Side-chain changes in an antibody Fv modelled against a PemK-like toxin

The antibody covered a surface made mostly of loops on a PemK-like, MazF-like toxin from a type II toxin-antitoxin system of Pseudomonadota. Its heavy chain faced a region rich in glutamate and aspartate, interspersed with arginines, while its light chain lay over a neighbouring patch of aromatic and proline residues. All structures and binding outcomes described here were predicted by computation, and none came from an experiment.

Target sequence: MAIDLPQSGQVIRYSYLWHDEYGRGLEEGRKDRPCAVILALARDDGETQVVVLPITHSPPSDPSHAVAIPAATKQRLGLDDLPSFIVLTEANRFFWPGPDLRPFETDAGSRVVYGLLPRKLFLEVRDRFVQLARAGRAGFVPRSE

Starting design: VH: QVQLQESGPGLVKPSETLSLTCTVSGFSLNRRRLHWVRQAPGKGLEWLGVIRSGGRTYYNTPFTSRLTISVDTSKNQFSLKLSSVTAADTAVYYCARLLNTGKNHWGQGTLVTVSS VL: EIVLTQSPDFQSVTPKEKVTITCRASQSVFRFYHWYQQKPDQSPKLLIKHGSTRQSGIPSRFSGSGSGTDFTLTINSLEAEDAATYYCQQALNNITTFGQGTKLEIK

Folding the sequences together gives this model.
Amino acid sequence: MAIDLPQSGQVIRYSYLWHDEYGRGLEEGRKDRPCAVILALARDDGETQVVVLPITHSPPSDPSHAVAIPAATKQRLGLDDLPSFIVLTEANRFFWPGPDLRPFETDAGSRVVYGLLPRKLFLEVRDRFVQLARAGRAGFVPRSE
Amino acid sequence: QVQLQESGPGLVKPSETLSLTCTVSGFSLNRRRLHWVRQAPGKGLEWLGVIRSGGRTYYNTPFTSRLTISVDTSKNQFSLKLSSVTAADTAVYYCARLLNTGKNHWGQGTLVTVSS
Amino acid sequence: EIVLTQSPDFQSVTPKEKVTITCRASQSVFRFYHWYQQKPDQSPKLLIKHGSTRQSGIPSRFSGSGSGTDFTLTINSLEAEDAATYYCQQALNNITTFGQGTKLEIK
């Protein structure tokens, strides 16, 4: 099955590894979850580096650390109907596609991408994540090197 | 230090089930990616399968009907069962920890011979 | 399924010479391919991960290069201890495969 190149703003199904789990030496995510692609950078060597943010049902204790996903966006992407938040304080970094992508079945076949975030939401998420990262307040977990 | 060690019977009769255990020290098997690989005498490496987080398993296509990989995190062991063996299943069997990040740990291997 | 084909199957080589081993994948594996060395009666040893990243302790005479479908292990100035069988491996997703192996002998 061929896998298309990634685009910033996509939501993918991914075995996300939390920063605290990585710090404890764990190597696999507990669950497959939707993740937002905030960077998809093609490199000179033909590889594409990807940075993803986790989507969770857990509301943030600090509202500045996450962005709520509108219910209409979740419906359009085919996600569940529970409240969801894009977490801004950590990311996983890997080279596409990698062994942690999780295909799911649709009527049109097997996919790894749910769809795109609305442009305005994507820009808000990206810009706020970059601010936290520049301030040293976002953790990165490498999944490939 | 990290060690993986295979154990089990060295001789298995045709049509029976080959059973092996890999005992692990130096890291917990909780949410670890664990592989079995075999090598017939004088032949190349053949990947058999992997067990991943949540107990999800993926098997090499020729083995999907005969192979079971499982983990017992309380004993820090994972195992392989290969049913309906023939002489073609004679090989050295390795357990291995093969990471996305390139950390590799292999057992020393154990020879299993399938013979009457 | 992704099939890896190595070339050559066997090579007899004089010390100090350059050795090139190739691996072709039936479809792109991107950078998710690795090279292993196996000496007789030993477990395989990872040499190079993700196409070109040499593992700690691996001599600089070993290098890897290539694309997602055609990739190469190069040994510059072969030494006697390099006599071994070499395998490429793809690990793109949940299913992995090995090439059939390339046996190097020293003349």
């Amino acid at each position: 099955m061929a896998i298309d190149l990634p685009q910033s703003g996509q939501v993918i199904r991914y075995s996300y590894l939390w920063h605290d789990e990585y710090g404890r030496g764990l190597e696999e995510g507990r669950k497959d979850r939707p993740c937002a692609v905030i960077l998809a950078l093609a490199r000179d060597d033909g590889e594409t580096q990807v940075v993803v943010l986790p989507i969770t049902h857990s509301p943030p204790s600090d509202p500045s650390h996450a962005v709520a996903i509108p219910a209409a966006t979740k419906q359009r992407l085919g996600l569940d109907d529970l409240p969801s938040f894009i977490v801004l304080t950590e990311a996983n970094r890997f080279f596409w596609p990698g062994p942690d992508l999780r295909p799911f079945e649709t009527d049109a076949g097997s996919r790894v991408v749910y769809g795109l975030l609305p442009r305005k939401l994507f820009l808000e998420v990206r810009d706020r994540f970059v601010q936290l990262a520049r301030a040293g307040r976002a953790g990165f977990v490498p999944r490939s090197e | 230090q990290v060690q993986l060690q295979e154990s089990g019977p060295g001789l298995v009769k045709p049509s029976e089930t080959l059973s092996l255990t890999c005992t692990v020290s130096g890291f917990s098997l909780n949410r670890r990616r664990l592989h079995w690989v075999r090598q017939a005498p004088g032949k190349g490496l053949e990947w058999l399968g992997v067990i991943r987080s949540g107990g999800r398993t993926y098997y090499n296509t020729p083995f999907t009907s005969r192979l079971t990989i499982s983990v017992d995190t309380s004993k820090n062991q994972f195992s392989l069962k290969l049913s309906s063996v023939t002489a073609a299943d004679t090989a050295v069997y390795y357990c291995a920890r093969l990471l996305n990040t390139g950390k590799n740990h292999w057992g020393q291997g154990t020879l299993v011979t399938v013979s009457s | 399924e992704i099939v890896l084909t190595q070339s050559p199957d066997f090579q007899s080589v004089t010390p100090k010479e350059k050795v090139t081993i190739t691996c072709r994948a039936s479809q792109s594996v991107f950078r998710f391919y690795h090279w292993y060395q196996q000496k007789p009666d030993q477990s395989p040893k990872l040499l190079i991960k993700h196409g070109s990243t040499r593992q700690s302790g691996i001599p600089s005479r070993f290098s890897g290069s290539g694309s997602g479908t055609d990739f190469t292990l190069t040994i510059n100035s072969l030494e006697a201890e390099d006599a071994a069988t070499y395998y490429c491996q793809q690990a793109l997703n949940n299913i992995t495969t090995f090439g059939q192996g390339t046996k190097l002998e020293i003349k």

Residues are numbered sequentially along each chain, not by an antibody scheme. Antibody residues are marked heavy or light, and all others belong to the target. Each mutant was made from and compared with the current lead, initially the starting design.

Mutant 1. The light chain was changed from F to T at position 32, and predicted affinity decreased. In CDR-L1, the phenylalanine had rested against target F95, W96 and G98. The mutant could not be placed reliably on the target, so its contacts were unknown. A small, polar threonine probably could not replace the broad surface that the ring offered this patch.

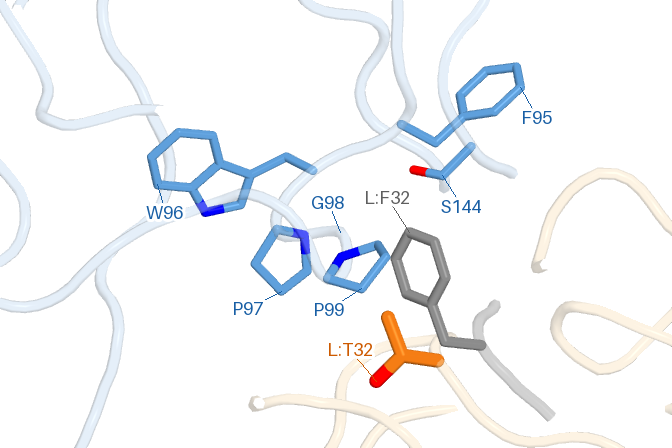
Light F to T at position 32 is shown near target F95, W96 and G98, with the old side chain gray, the new one orange and target residues blue. Each close-up shows one of several predicted models, with close polar atoms joined by dashes; the text counts only contacts that most of the models share.

Mutant 2. With R to Q at position 31 of the heavy chain, the antibody was predicted to bind more weakly. This CDR-H1 arginine had formed a salt bridge with target E21, lain against L26, E28 and R30, and shared a backbone hydrogen bond with E28. No dependable model of the mutant complex emerged. Glutamine lacks the charge to pair with E21, an attraction that may have outweighed repulsion from nearby R24 and R30.

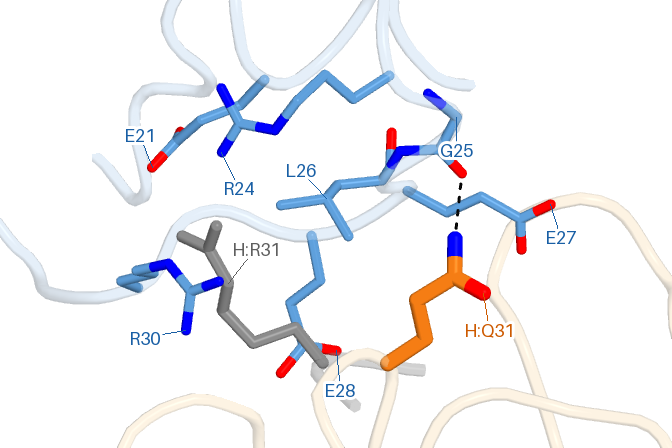
Heavy R to Q at position 31 is shown with target E21, R24, L26, E28 and R30.

Mutant 3. Changing R to H at position 31 of the light chain decreased predicted affinity sharply. The CDR-L1 arginine had touched target F95 and held E47 through a salt bridge and a backbone hydrogen bond. Where the mutant sat was uncertain, but histidine, shorter and mostly uncharged at neutral pH, was probably a poor partner for E47.

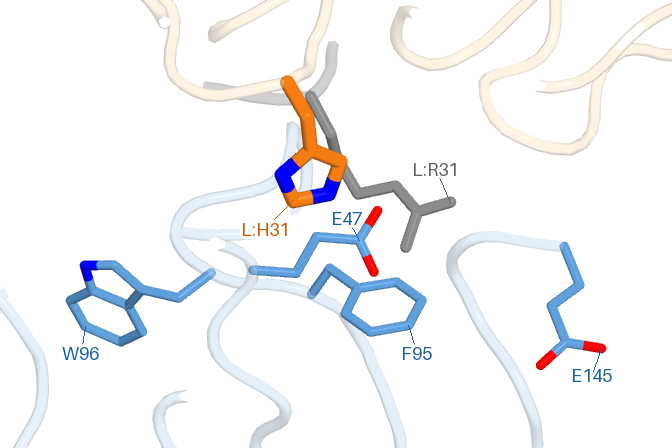
Light R to H at position 31 is shown beside target E47, F95, W96 and E145.

Mutant 4. The heavy chain received R to K at position 32 and S to R at position 53, and was less likely to bind, by the model. Heavy R32 in CDR-H1 had paired with target E27 and hydrogen-bonded to the G25 backbone. Heavy S53 in CDR-H2 had fitted against E28 and bonded to the G29 backbone. Lysine retains charge but has fewer hydrogen-bonding options, and arginine may have crowded the serine's site. With no reliable mutant structure and neither change tested alone, the cause remained open.

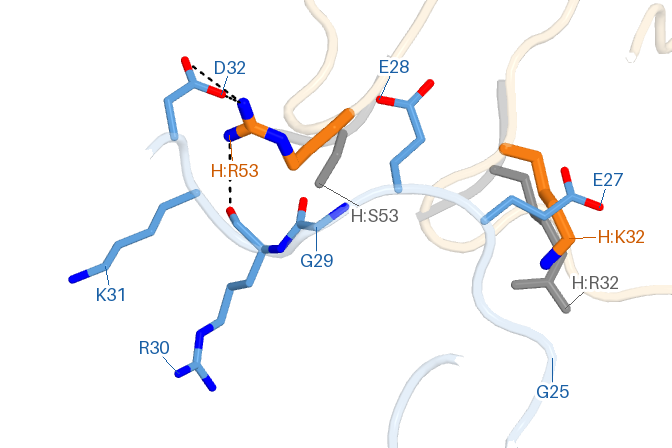
Heavy R to K at position 32 and S to R at position 53 are shown along target G25, E27, E28 and G29.

Mutant 5. After F to Y at position 30 of the light chain, predicted affinity increased, and this mutant became the current lead. Both rings lay against target P97 from CDR-L1, a common pairing of aromatic and proline residues. Tyrosine adds a hydroxyl group, but the unchanged contacts did not explain the gain.

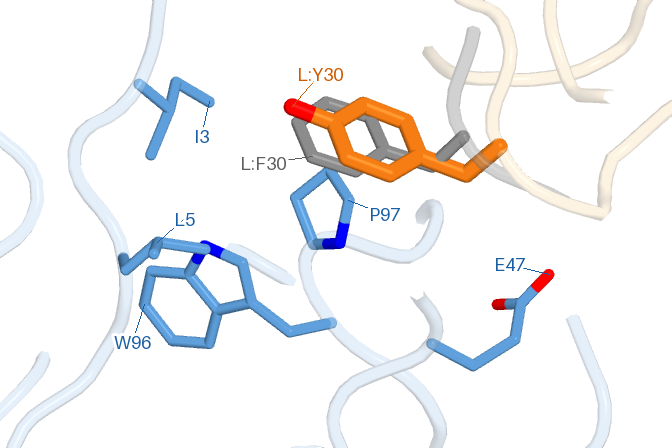
Light F to Y at position 30 is shown among target I3, L5, W96 and P97.

Mutant 6. A change of N to D at position 93 of the light chain lowered predicted affinity. Either residue, in CDR-L3, only grazed target P99, so the contacts offered no explanation. An added negative charge may have been unfavourable near a largely acidic surface.

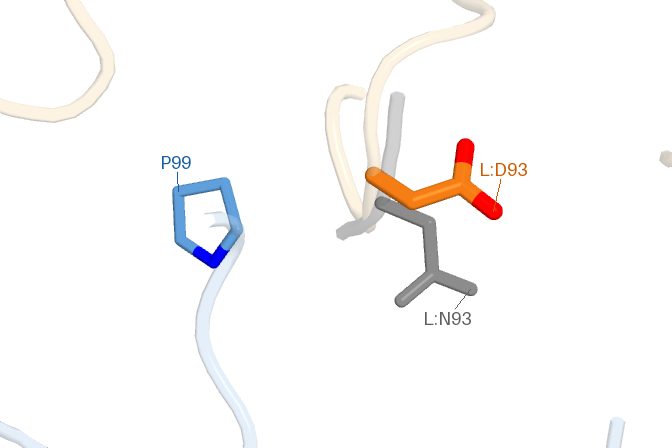
Light N to D at position 93 is shown next to target P99.

Mutant 7. The mutant carrying R to F at position 32 of the heavy chain was predicted to bind more weakly. The salt bridge to target E27 and the hydrogen bond to the G25 backbone disappeared, the phenylalanine found no lasting partner, and the antibody sat differently on the target. The arginine's polar contacts may therefore have helped to orient the heavy chain, a reading also compatible with mutant 4.

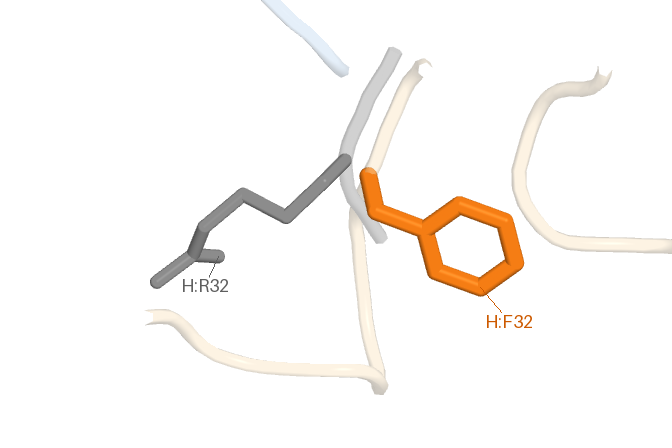
Heavy R to F at position 32 is shown with the old antibody laid onto the new pose and no target residue close enough to draw.

Mutant 8. With Y to E at position 58 of the heavy chain, the antibody was predicted to bind more tightly and became the current lead. The CDR-H2 tyrosine had made no persistent contact, whereas glutamate formed a salt bridge with target R102. This plausibly offset a positive charge lying close to heavy R52. Elsewhere, heavy R52 exchanged its salt bridge with D100 for one with D32 and lost its hydrogen bond to the P99 backbone, while light R31 regained the bridge to E47 seen in the starting design.

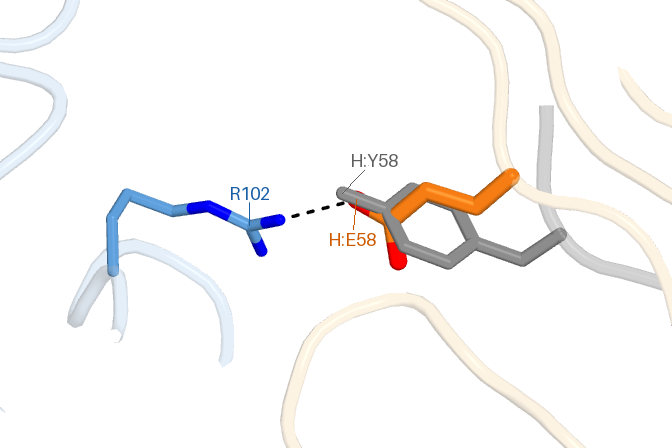
Heavy Y to E at position 58 is shown with target R102.

Mutant 9. Changing N to R at position 100 of the heavy chain made binding less likely, by the model. The CDR-H3 asparagine had only brushed target S144. Arginine lay against P99, formed a salt bridge with D100 and hydrogen-bonded to the R143 backbone, but also approached the positive charge of R143. Heavy R33 and heavy R56 now lay near target R102, and heavy R52 lost its packing against E28 and its bridge to D32. These costs may have outweighed the new contacts in this background.

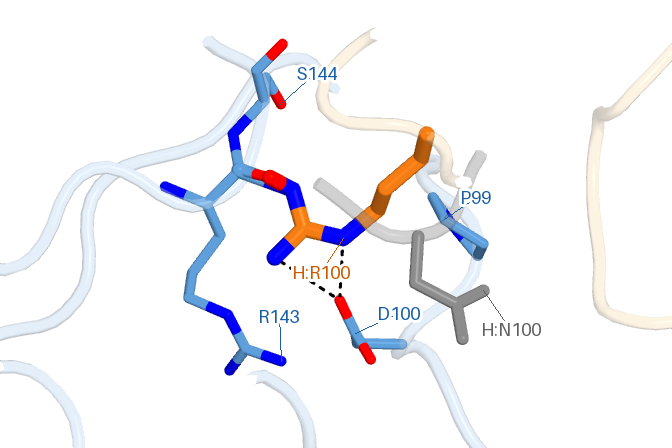
Heavy N to R at position 100 is shown near target P99, D100, R143 and S144.

Mutant 10. Heavy N to G at position 100 was combined with light N to I at position 93, and predicted affinity increased greatly. Both changes passed into the current lead. Heavy G100 replaced a glancing contact with target S144 by a backbone hydrogen bond to E145. Light N93 had only skimmed G98, P99, L101 and R102, whereas isoleucine settled against the nonpolar I3 and P103. Light Y30 also gained contact with I3 and W96, and light F32 with W96. A larger hydrophobic interface was a plausible cause, although neither change was tested alone.

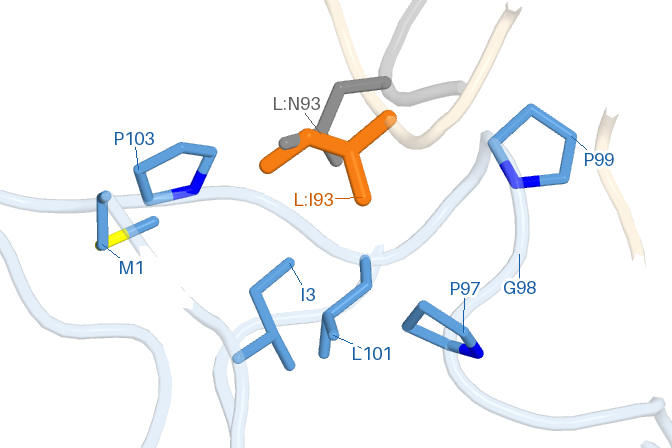
Light N to I at position 93 is shown among target I3, P97, P99, L101 and P103.

Mutant 11. Heavy R to N at position 31, together with light N to E at position 94, gave an antibody predicted to bind much more weakly. Heavy N31 kept the hydrogen bonds to the backbone of target E27 and E28 and the contact with L26, but lost the E21 salt bridge and the packing against G29 and R30. In CDR-L3, light E94 formed a salt bridge with R102 where asparagine had rested against R102 and P103. Heavy S53 gained a hydrogen bond to E28, but light Y30 lost its packing with I3 and W96, and light L92 with I3. Either change could have contributed to the decline.

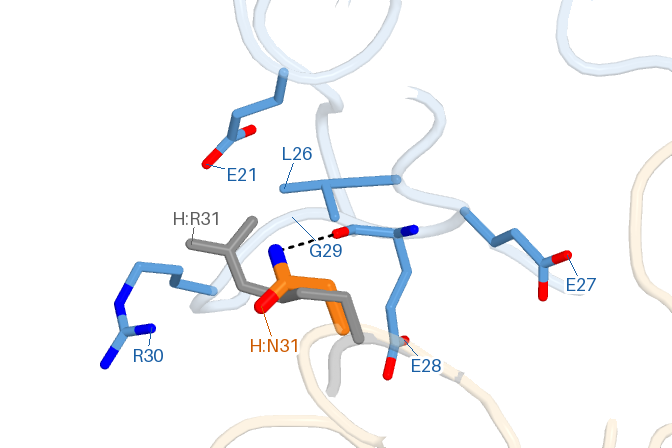
Heavy R to N at position 31 is shown with target E21 and the loop from L26 to R30.

Mutant 12. A change of G to R at position 100 of the heavy chain left predicted affinity essentially unchanged, and glycine was retained. In place of the bond to target E145, arginine paired with D100 and hydrogen-bonded to the backbones of E27 and R143, again close to the charge of R143. Heavy R31 and heavy R56 gained contacts with E28, while heavy S53 lost its backbone bond to E28 and light N94 its contact with R102. As in mutant 9, extra contacts brought no net benefit, perhaps because repulsion and rearrangement offset them.

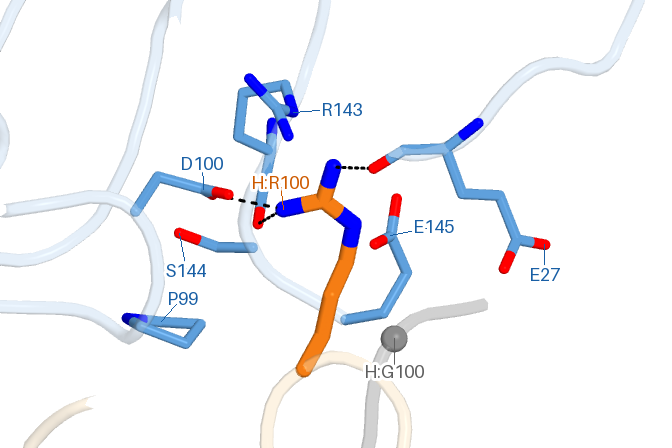
Heavy G to R at position 100 is shown near target E27, D100, R143 and E145.

Mutant 13. When the heavy chain was changed from R to F at position 31, predicted affinity decreased. The ring still lay against target L26 and R30, but the E21 salt bridge and the backbone hydrogen bonds to E27 and E28 were gone. Heavy S53 also lost its packing against E28, although heavy R56 gained a salt bridge there. Alongside the glutamine and asparagine mutants, this suggested that neither bulk nor polarity could replace a long, positively charged side chain.

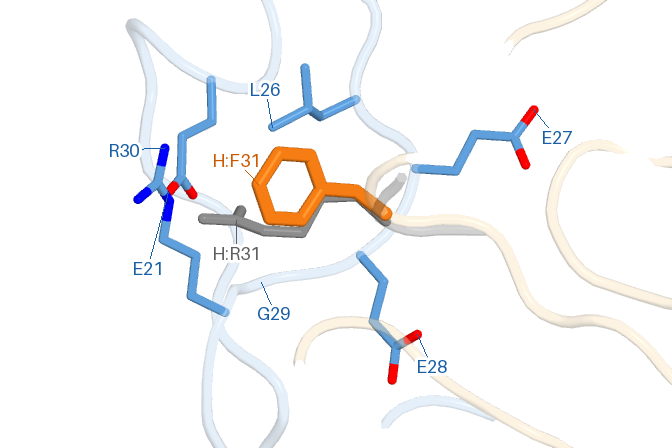
Heavy R to F at position 31 is shown beside target E21, L26, E27, E28 and R30.

Mutant 14. With R to F at position 52 of the heavy chain, the antibody was less likely to bind, by the model. The CDR-H2 phenylalanine preserved packing against target E28 and R102 and removed the like-charge approach to R102, but gave up the salt bridges to E28 and D32. Heavy R56 also lost its bond to the G29 backbone, and light N94 its contact with R102. Charge pairing appeared to matter more here than packing alone.

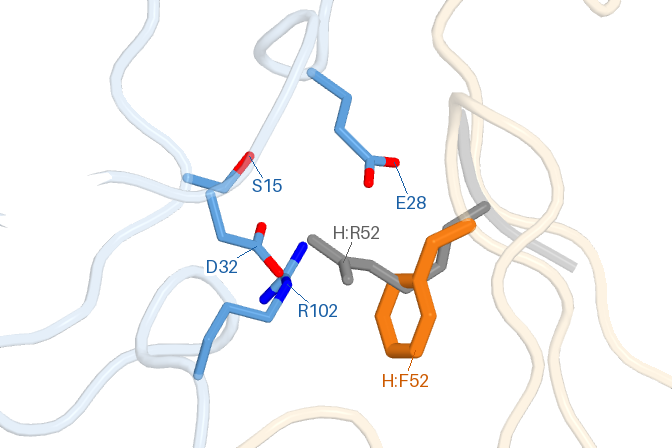
Heavy R to F at position 52 is shown with target S15, E28, D32 and R102.

The best design overall was mutant 10, which was predicted to bind far more tightly than the starting design. Its heavy chain carried Y to E at position 58 and N to G at position 100, and its light chain carried F to Y at position 30 and N to I at position 93. Its interface was modelled with confidence.

Final design: VH: QVQLQESGPGLVKPSETLSLTCTVSGFSLNRRRLHWVRQAPGKGLEWLGVIRSGGRTEYNTPFTSRLTISVDTSKNQFSLKLSSVTAADTAVYYCARLLGTGKNHWGQGTLVTVSS VL: EIVLTQSPDFQSVTPKEKVTITCRASQSVYRFYHWYQQKPDQSPKLLIKHGSTRQSGIPSRFSGSGSGTDFTLTINSLEAEDAATYYCQQALINITTFGQGTKLEIK

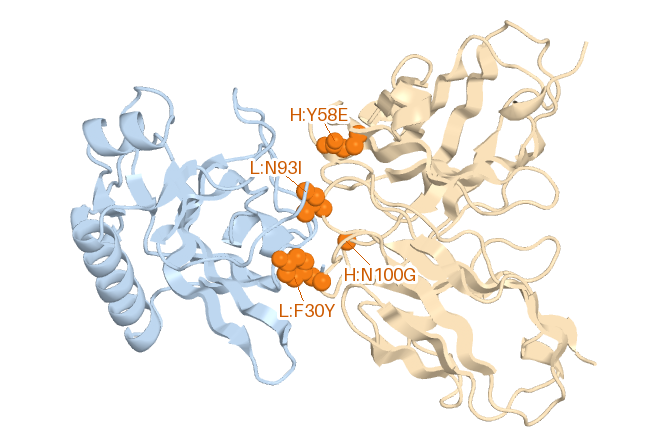
The whole final complex is shown with the target pale blue, the antibody pale orange and the side chains that differ from the start as orange spheres.

On the heavy chain, the predictions favoured arginines facing the target's acidic residues: position 31 for E21, position 32 for E27, and position 52 for E28 and D32. Heavy R33, heavy R56 and heavy R97 made similar pairs but were never varied. Glutamate was favoured at heavy position 58, opposite target R102. Heavy position 100 accepted glycine or arginine about equally in the final background.

On the light chain, the predictions favoured arginine at position 31 for target E47, and tyrosine at position 30 and phenylalanine at position 32 against W96 and P97. Nonpolar light I93 extended that patch to I3 and P103, though its benefit was seen only in combination with a change at heavy position 100. The predictions argued against replacing the tested salt-bridging arginines with neutral residues, shrinking light F32 or placing aspartate at light position 93. A new salt bridge was no guarantee of higher predicted affinity, particularly where it came with nearby like charges or lost packing.